Side-chain edits in a nanobody designed against the B5 domain of phenylalanine--tRNA ligase

The target was the B5 domain of the phenylalanine--tRNA ligase beta subunit from Thermotoga maritima, and the binder was a nanobody of 119 residues.

Target sequence: IEPKKVMLRKARIEKILGTKVEEPGDILRRLEFQVEDRGDSYEVLVPTFRPDVEREIDLIEEIGRIYGYEKVES

Starting nanobody: QVQLVESGGGLVQPGGSLRLSCAASGSLGRRVLVGWYRQAPGEQRESVASMNMFGFENYADSVKGRFTISRDNAKNTVALQMNSLKPEDTAVYYCHAIVIGYDDDEEYWGQGTQVTVSS

Here is the predicted structure of the unmutated complex.
Amino acid sequence: IEPKKVMLRKARIEKILGTKVEEPGDILRRLEFQVEDRGDSYEVLVPTFRPDVEREIDLIEEIGRIYGYEKVES
Amino acid sequence: QVQLVESGGGLVQPGGSLRLSCAASGSLGRRVLVGWYRQAPGEQRESVASMNMFGFENYADSVKGRFTISRDNAKNTVALQMNSLKPEDTAVYYCHAIVIGYDDDEEYWGQGTQVTVSS
């Protein structure tokens, strides 16, 4: 079984989440994704233990979930 | 196709309150960003408030503490509670939604509702 490769557009992250996310690649790396910065996009290799992550939107959801917990303001 | 229809605009005195409502013609689904924009004459349209698919809210600095966005999934509505209104809040307010697909997103705008804050 080989890791899936998913392209992630940087502009789409902010558009969909409605907020700027500092260092979204680092969020994914902490979740054990391999991330290469291609300028306007990231090239992401999905760990084989994450068969639930197949598409760009799945990555954006992971970013948004983690970022939201870390940036909760009272 | 989704239609967004705003209501609740009007004329109000400074310090007053208004509640805007936006009805969607169909379910927006789970993967959605909803929000409110406003545009004063001669100005560019600016974001006022938004709520993402996780329920996290964002507000323009000029309205923080005075405006609150909310969503009622059962009624397919998005609301904006506007308190402590100031003349600078005078604008046309637009309901906004981005329905998120796999590769493409569909963006929808309401027709706008006028809010006027004046003595």
């Amino acid at each position: 079984i080989e890791p899936k490769k998913v392209m992630l557009r940087k502009a789409r992250i902010e558009k969909i989440l409605g907020t700027k996310v500092e260092e979204p690649g680092d969020i994914l790396r902490r979740l054990e994704f391999q991330v290469e910065d291609r300028g306007d996009s990231y090239e992401v290799l999905v760990p084989t233990f994450r068969p639930d992550v197949e598409r760009e939107i799945d990555l954006i959801e992971e970013i948004g979930r983690i970022y939201g917990y870390e940036k909760v303001e009272s | 196709q989704v239609q967004l229809v705003e209501s609740g605009g009007g004329l109000v005195q400074p310090g007053g309150s208004l509640r805007l409502s936006c009805a969607a013609s169909g379910s927006l689904g789970r993967r959605v960003l909803v929000g409110w924009y406003r545009q004063a004459p001669g100005e560019q349209r600016e974001s006022v408030a938004s709520m993402n698919m996780f329920g996290f809210e964002n507000y323009a600095d000029s309205v923080k503490g005075r405006f609150t966005i909310s969503r009622d999934n059962a009624k397919n509505t998005v609301a904006l509670q506007m308190n402590s209104l100031k003349p600078e809040d005078t604008a046309v307010y637009y309901c906004h939604a981005i329905v998120i697909g796999y590769d493409d997103d569909e963006e929808y705008w309401g027709q706008g509702t006028q809010v006027t804050v004046s003595s």

The site was mostly helical. It combined the target's hydrophobic Ile16, Leu17 and Ile57 with basic residues such as Arg12 and Lys15 and the acidic Glu56, Asp58 and Glu61. Residues are numbered sequentially along each chain, without an antibody scheme. All structures and changes in binding described here were computed, and none was measured.

In the starting model, the nanobody's first binding loop, CDR1, paired its arginines with target Asp58 and Glu61. CDR2 lay against target Leu17 and the stretch from Glu61 to Gly68, while CDR3 covered the area around Arg12, Lys15, Ile16 and Ile57.

The first mutant, I98L in CDR3, was predicted to bind more tightly and became the best design so far. Both isoleucine and leucine rested against target Lys15, so the contacts did not explain the gain. Moving the branch point away from the backbone may have eased the fit against the lysine's hydrocarbon stem.

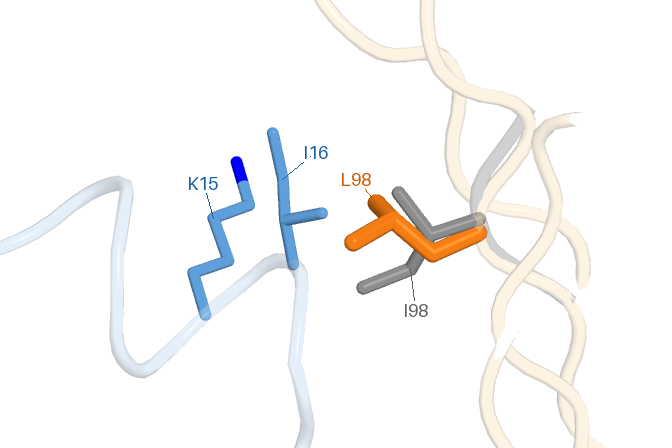
I98L, with the old side chain in gray, the new one in orange, and target Lys15 and Ile16 in blue. Throughout, dashed lines are the polar contacts of just the one model drawn; a bond that most other predictions lack is treated as absent in the text.

The nearby edit I100V left predicted binding about the same and was not kept. Valine, although shorter by one carbon, still reached target Ile16 and Ile57, suggesting that the extra carbon added little.

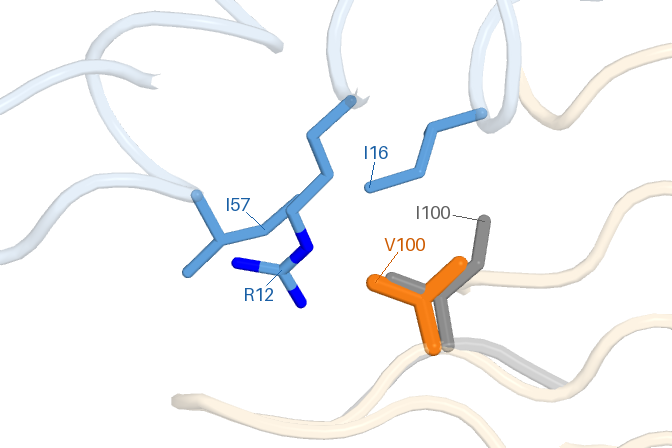
I100V beside target Arg12, Ile16 and Ile57.

Combining L98E, I100Y and G101S weakened the modelled interaction. Glu98 only grazed target Lys15, despite their opposite charges, and Tyr100 kept target Ile16 but lost Ile57. Backbone hydrogen bonds also disappeared, from binder positions 101 and 102 to target Arg12 and from binder Asp103 to target Arg9. The loop had probably shifted, though no single edit could be blamed.

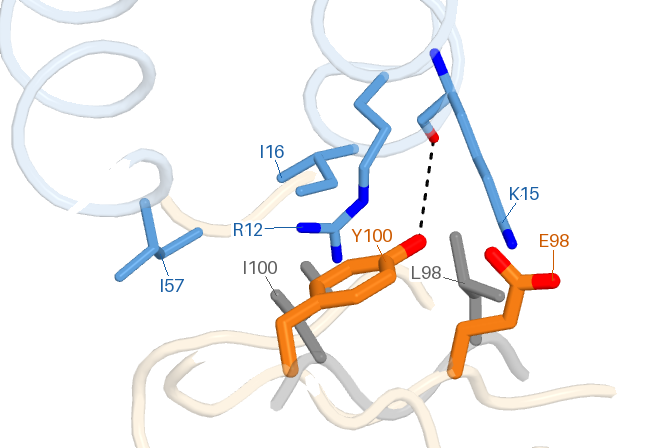
I100Y and L98E with target Arg12, Lys15, Ile16 and Ile57.

In CDR2, M53I was expected to reduce affinity greatly. Isoleucine touched target Glu61 as methionine had, but binder Asn58 lost a hydrogen bond to the backbone of target Gly18. A stiff, branched side chain may have disturbed a loop that accommodated flexible methionine.

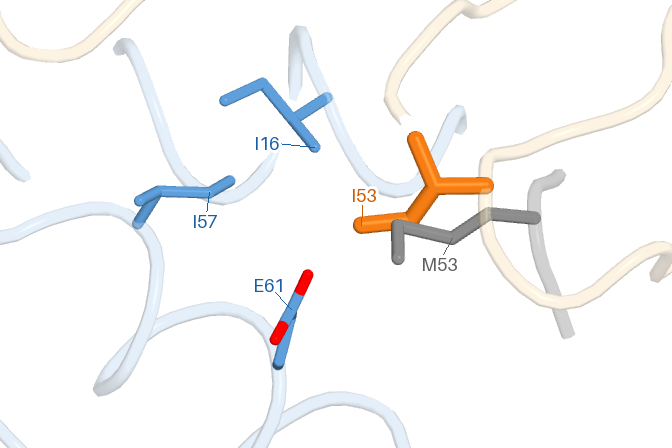
M53I near target Ile16, Ile57 and Glu61.

The next mutant paired F56M with I100V, and the predicted effect was positive, so both edits were carried forward. In the preceding best design, binder Phe56 had lain against target Thr19, Tyr67 and Lys71, whereas Met56 settled on Tyr67 and Gly68. Since I100V alone had been neutral, the gain probably came from methionine, which may have followed the helix surface better than a rigid ring.

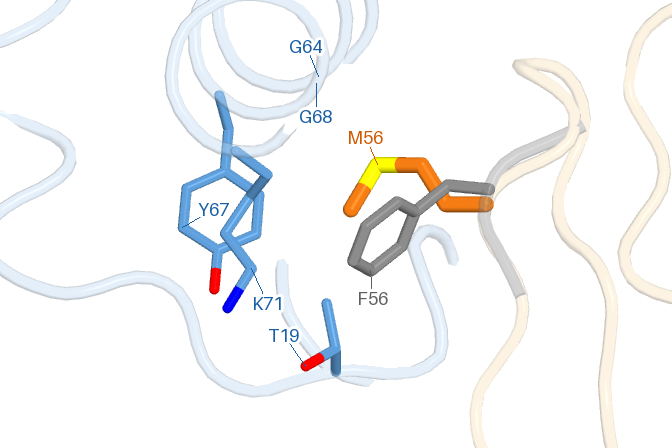
F56M with target Thr19, Gly64, Tyr67, Gly68 and Lys71.

With N52D and Y102L, the nanobody was predicted to bind more weakly. Asp52 stayed against target Leu17 but lost the hydrogen bond to its backbone, plausibly because aspartate lacks asparagine's amide donor. Leu102 kept the backbone bond to target Arg12 but gave up tyrosine's contact with Arg55. Packing shifted elsewhere too, with binder Met56 leaving target Tyr67, and either edit could have been responsible.

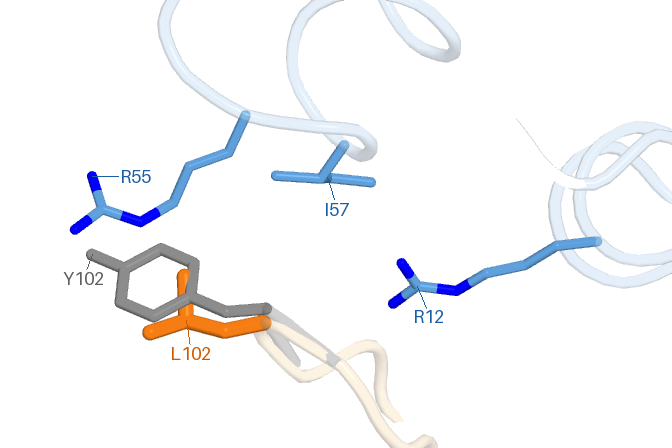
Y102L beside target Arg12, Arg55 and Ile57.

Together, V32S, Y102H and D105Y were expected to enhance affinity, and this mutant became the best design so far. Binder Asp105 had formed salt bridges with target Arg12 and Lys15. Tyr105 instead packed against Arg12, Ile16, Glu56 and Ile57 and hydrogen-bonded to Glu56, a natural role for a ring with a polar tip on such a mixed surface.

The rest of CDR3 changed partners as well. The backbone bonds of binder Gly101 and residue 102 moved from target Arg12 to Arg55, and binder Asp104 gained a salt bridge to target Arg9 as Asp103 lost its bond there. Binder position 32 made no lasting contact before or after. These joint edits left the source of the gain open.

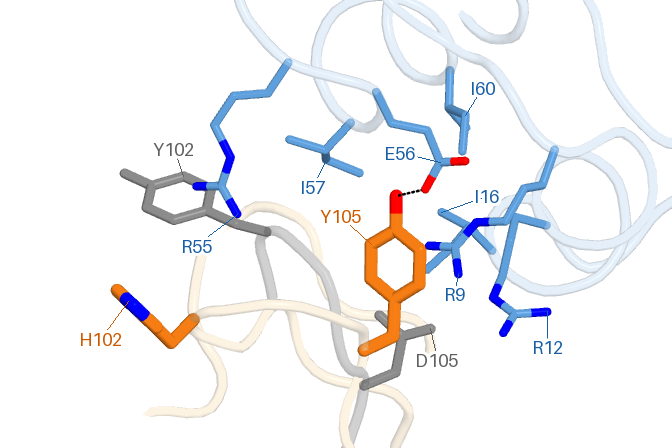
D105Y and Y102H among target Arg9, Arg12, Ile16, Arg55, Glu56 and Ile57.

For F54D with M56K, the predicted effect was strongly negative. Binder Phe54 had covered target Glu61, Gly64 and Arg65, and Met56 had touched Tyr67. The mutant could not be placed reliably on the target, so its contacts were unknown. Burying charges where hydrophobic side chains once sat is generally costly, which offered one possible reason.

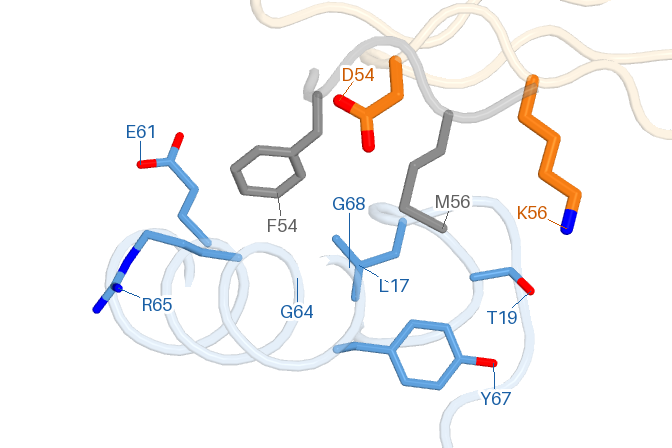
F54D and M56K with target Glu61, Gly64, Arg65 and Tyr67.

The modelled interaction got much weaker with R31Y, L33F and E107D. Binder Arg31 had made salt bridges to target Asp58 and Glu61, while Tyr31 stayed on Ile57 and offered a hydrogen bond to Asp58 in their place. Binder Phe33 added contact with target Leu17 and Asp107 gained a salt bridge to Lys15, but CDR3 lost its backbone bonds to target Arg55. Removing a positive charge from the acidic patch was a plausible, unisolated cause.

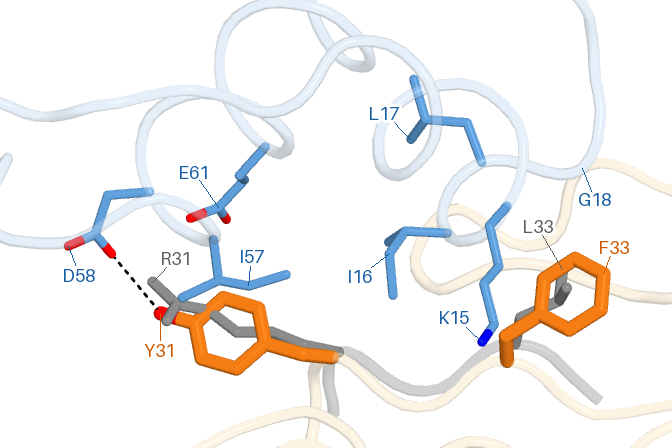
R31Y and L33F near target Leu17, Gly18, Ile57, Asp58 and Glu61.

On its own, F54A was expected to reduce affinity. Alanine lost target Glu61 and scarcely reached Gly64 and Arg65. Some new packing appeared elsewhere, but CDR3 lost polar contacts, including the salt bridge to target Arg9. Because glycine has no side chain, target Gly64 probably left a shallow space that a ring could fill and a methyl group could not.

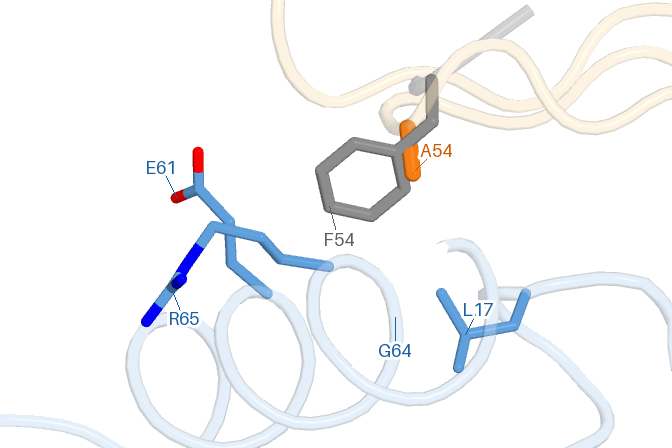
F54A beside target Leu17, Glu61, Gly64 and Arg65.

The Y105R mutant was predicted to bind more weakly. Arginine found no stable partner, giving up the tyrosine's packing and its hydrogen bond to target Glu56. CDR3 also lost its backbone bonds to target Arg55 and its salt bridge to Arg9. This suggested that binder Tyr105 helped seat the whole loop.

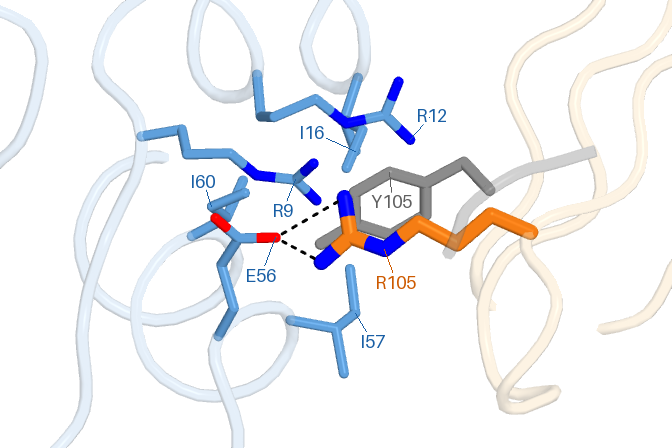
Y105R with target Arg9, Arg12, Ile16, Glu56 and Ile57.

Making F54D, G101P and Y105F at once had a negative predicted effect. Binder Asp54 only brushed the surface that phenylalanine had covered. Pro101, with its constrained backbone, lost the hydrogen bond to target Arg55, as did neighbouring His102. Phe105 lacked the hydroxyl needed to bond to target Glu56 and lay against Arg12 and Lys15. Each edit removed something, so their shares could not be separated.

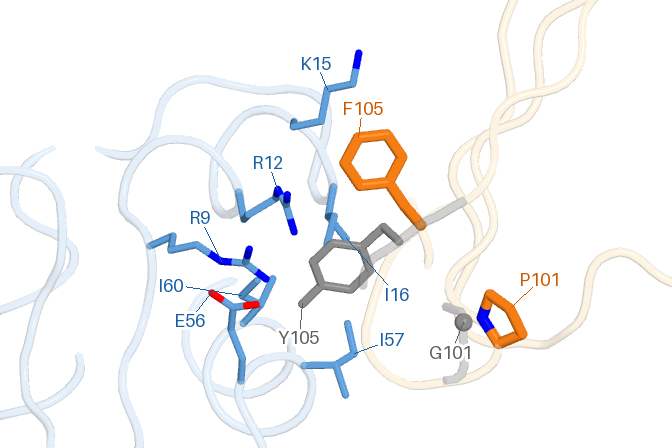
Y105F and G101P near target Arg12, Lys15, Ile16, Glu56 and Ile57.

The single edit F54W made the modelled interaction far weaker. Tryptophan retained target Glu61, Gly64 and Arg65 and also touched Leu17. However, binder Asn52 lost its packing on Leu17, Gly101 its bond to target Arg55, and Asp104 its salt bridge to target Arg9. The larger ring may have crowded the interface, although the contacts alone hardly explained so large a loss.

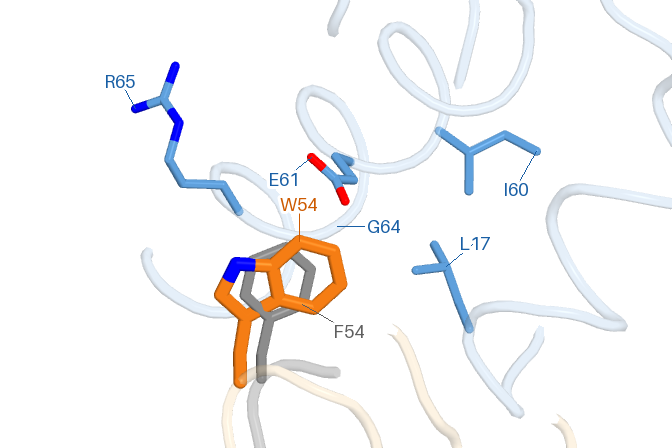
F54W among target Leu17, Ile60, Glu61, Gly64 and Arg65.

A mutant carrying R31N and D104S was predicted to bind much more weakly. Asn31 still touched target Ile57, but a hydrogen bond to Glu61 replaced the arginine's salt bridges. Ser104 lost the aspartate's salt bridges to target Arg9 and Arg12, and binder Tyr105 no longer packed on target Glu56 or Ile57. Both edits removed complementary charges, and either or both could have mattered.

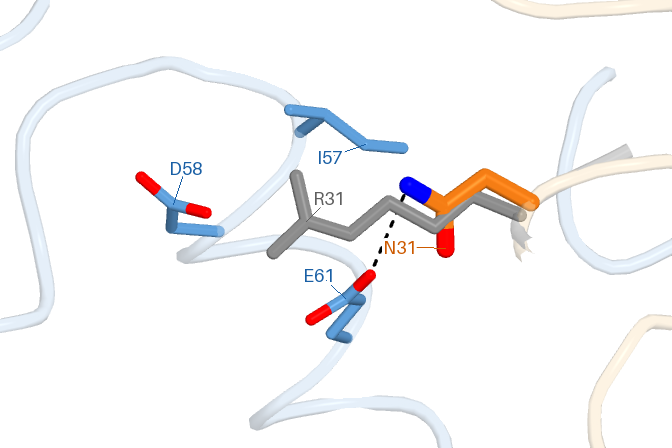
R31N beside target Ile57, Asp58 and Glu61.

The reversal H102Y made no appreciable difference to predicted affinity, so histidine stayed. Tyrosine lost the backbone bond to target Arg55 and only skimmed that residue. That bond therefore seemed dispensable, and the earlier joint gain more likely came from D105Y than Y102H, though V32S was never tested alone.

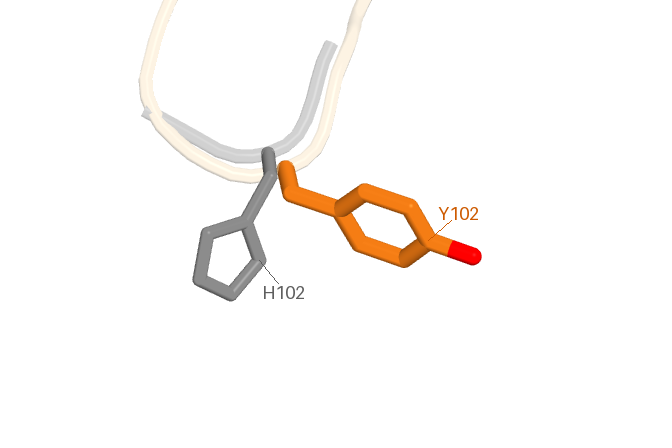
H102Y, with no target residue close enough to be drawn.

R30Y together with F54L was expected to reduce affinity sharply. Binder Tyr30 replaced the salt bridge to target Glu61 with a hydrogen bond and packing, while Leu54 kept target Gly64 but lost Glu61 and Arg65. New contacts from binder Met53 to target Ile57 and Ile60 evidently did not compensate. The cost could have come from the lost charge, the lost ring or both.

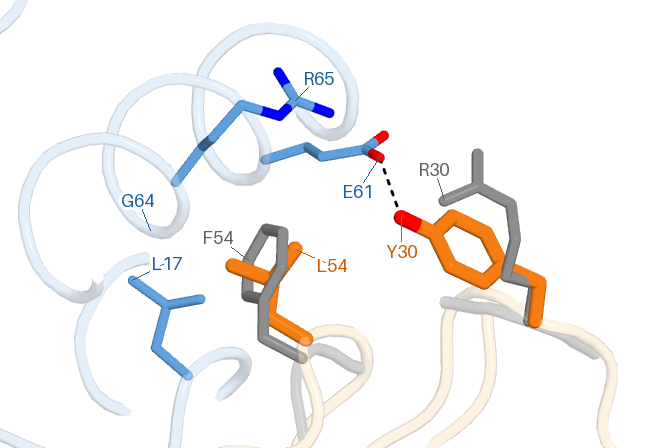
F54L and R30Y with target Leu17, Glu61, Gly64 and Arg65.

The best design overall carried V32S, F56M, I98L, I100V, Y102H and D105Y. It was predicted to bind far more tightly than the starting nanobody, and its interface was modelled with confidence.

Final nanobody: QVQLVESGGGLVQPGGSLRLSCAASGSLGRRSLVGWYRQAPGEQRESVASMNMFGMENYADSVKGRFTISRDNAKNTVALQMNSLKPEDTAVYYCHALVVGHDDYEEYWGQGTQVTVSS

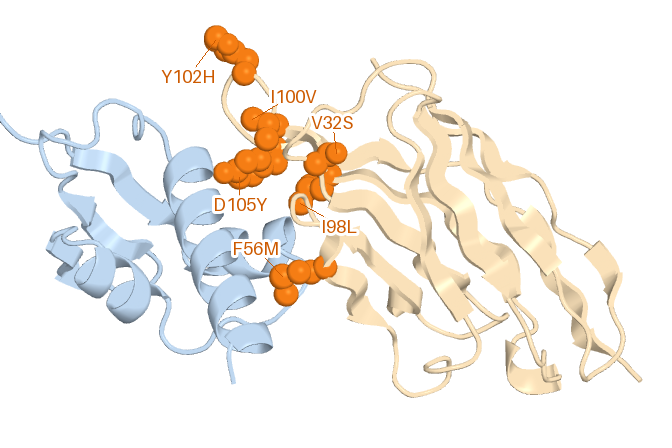
The final complex, with the target in pale blue, the binder in pale orange and the side chains that differ from the start as orange spheres.

Taken together, the predictions favored a binder that matched both charged regions of this target. Binder Arg30 and Arg31 faced the acidic patch of target Asp58 and Glu61, and binder Asp104 faced target Arg9 and Arg12, although these positions were tested only in combined edits. Single edits supported phenylalanine at binder position 54 over target Gly64, tyrosine at 105 against target Ile16, Glu56 and Ile57, methionine at 53 and leucine at 98. Methionine at 56 and a hydrogen-bonding asparagine at 52 had less direct support. Position 100 accepted isoleucine or valine, and 102 accepted histidine or tyrosine.

The predictions argued against shrinking or enlarging binder Phe54, placing isoleucine at 53 or placing arginine at 105. They also disfavored combinations that removed the charges at 30, 31 or 104, put charges at the packing positions 54, 56 or 98, or replaced Gly101. What they favored was closely fitted hydrophobic and aromatic side chains flanked by complementary charges.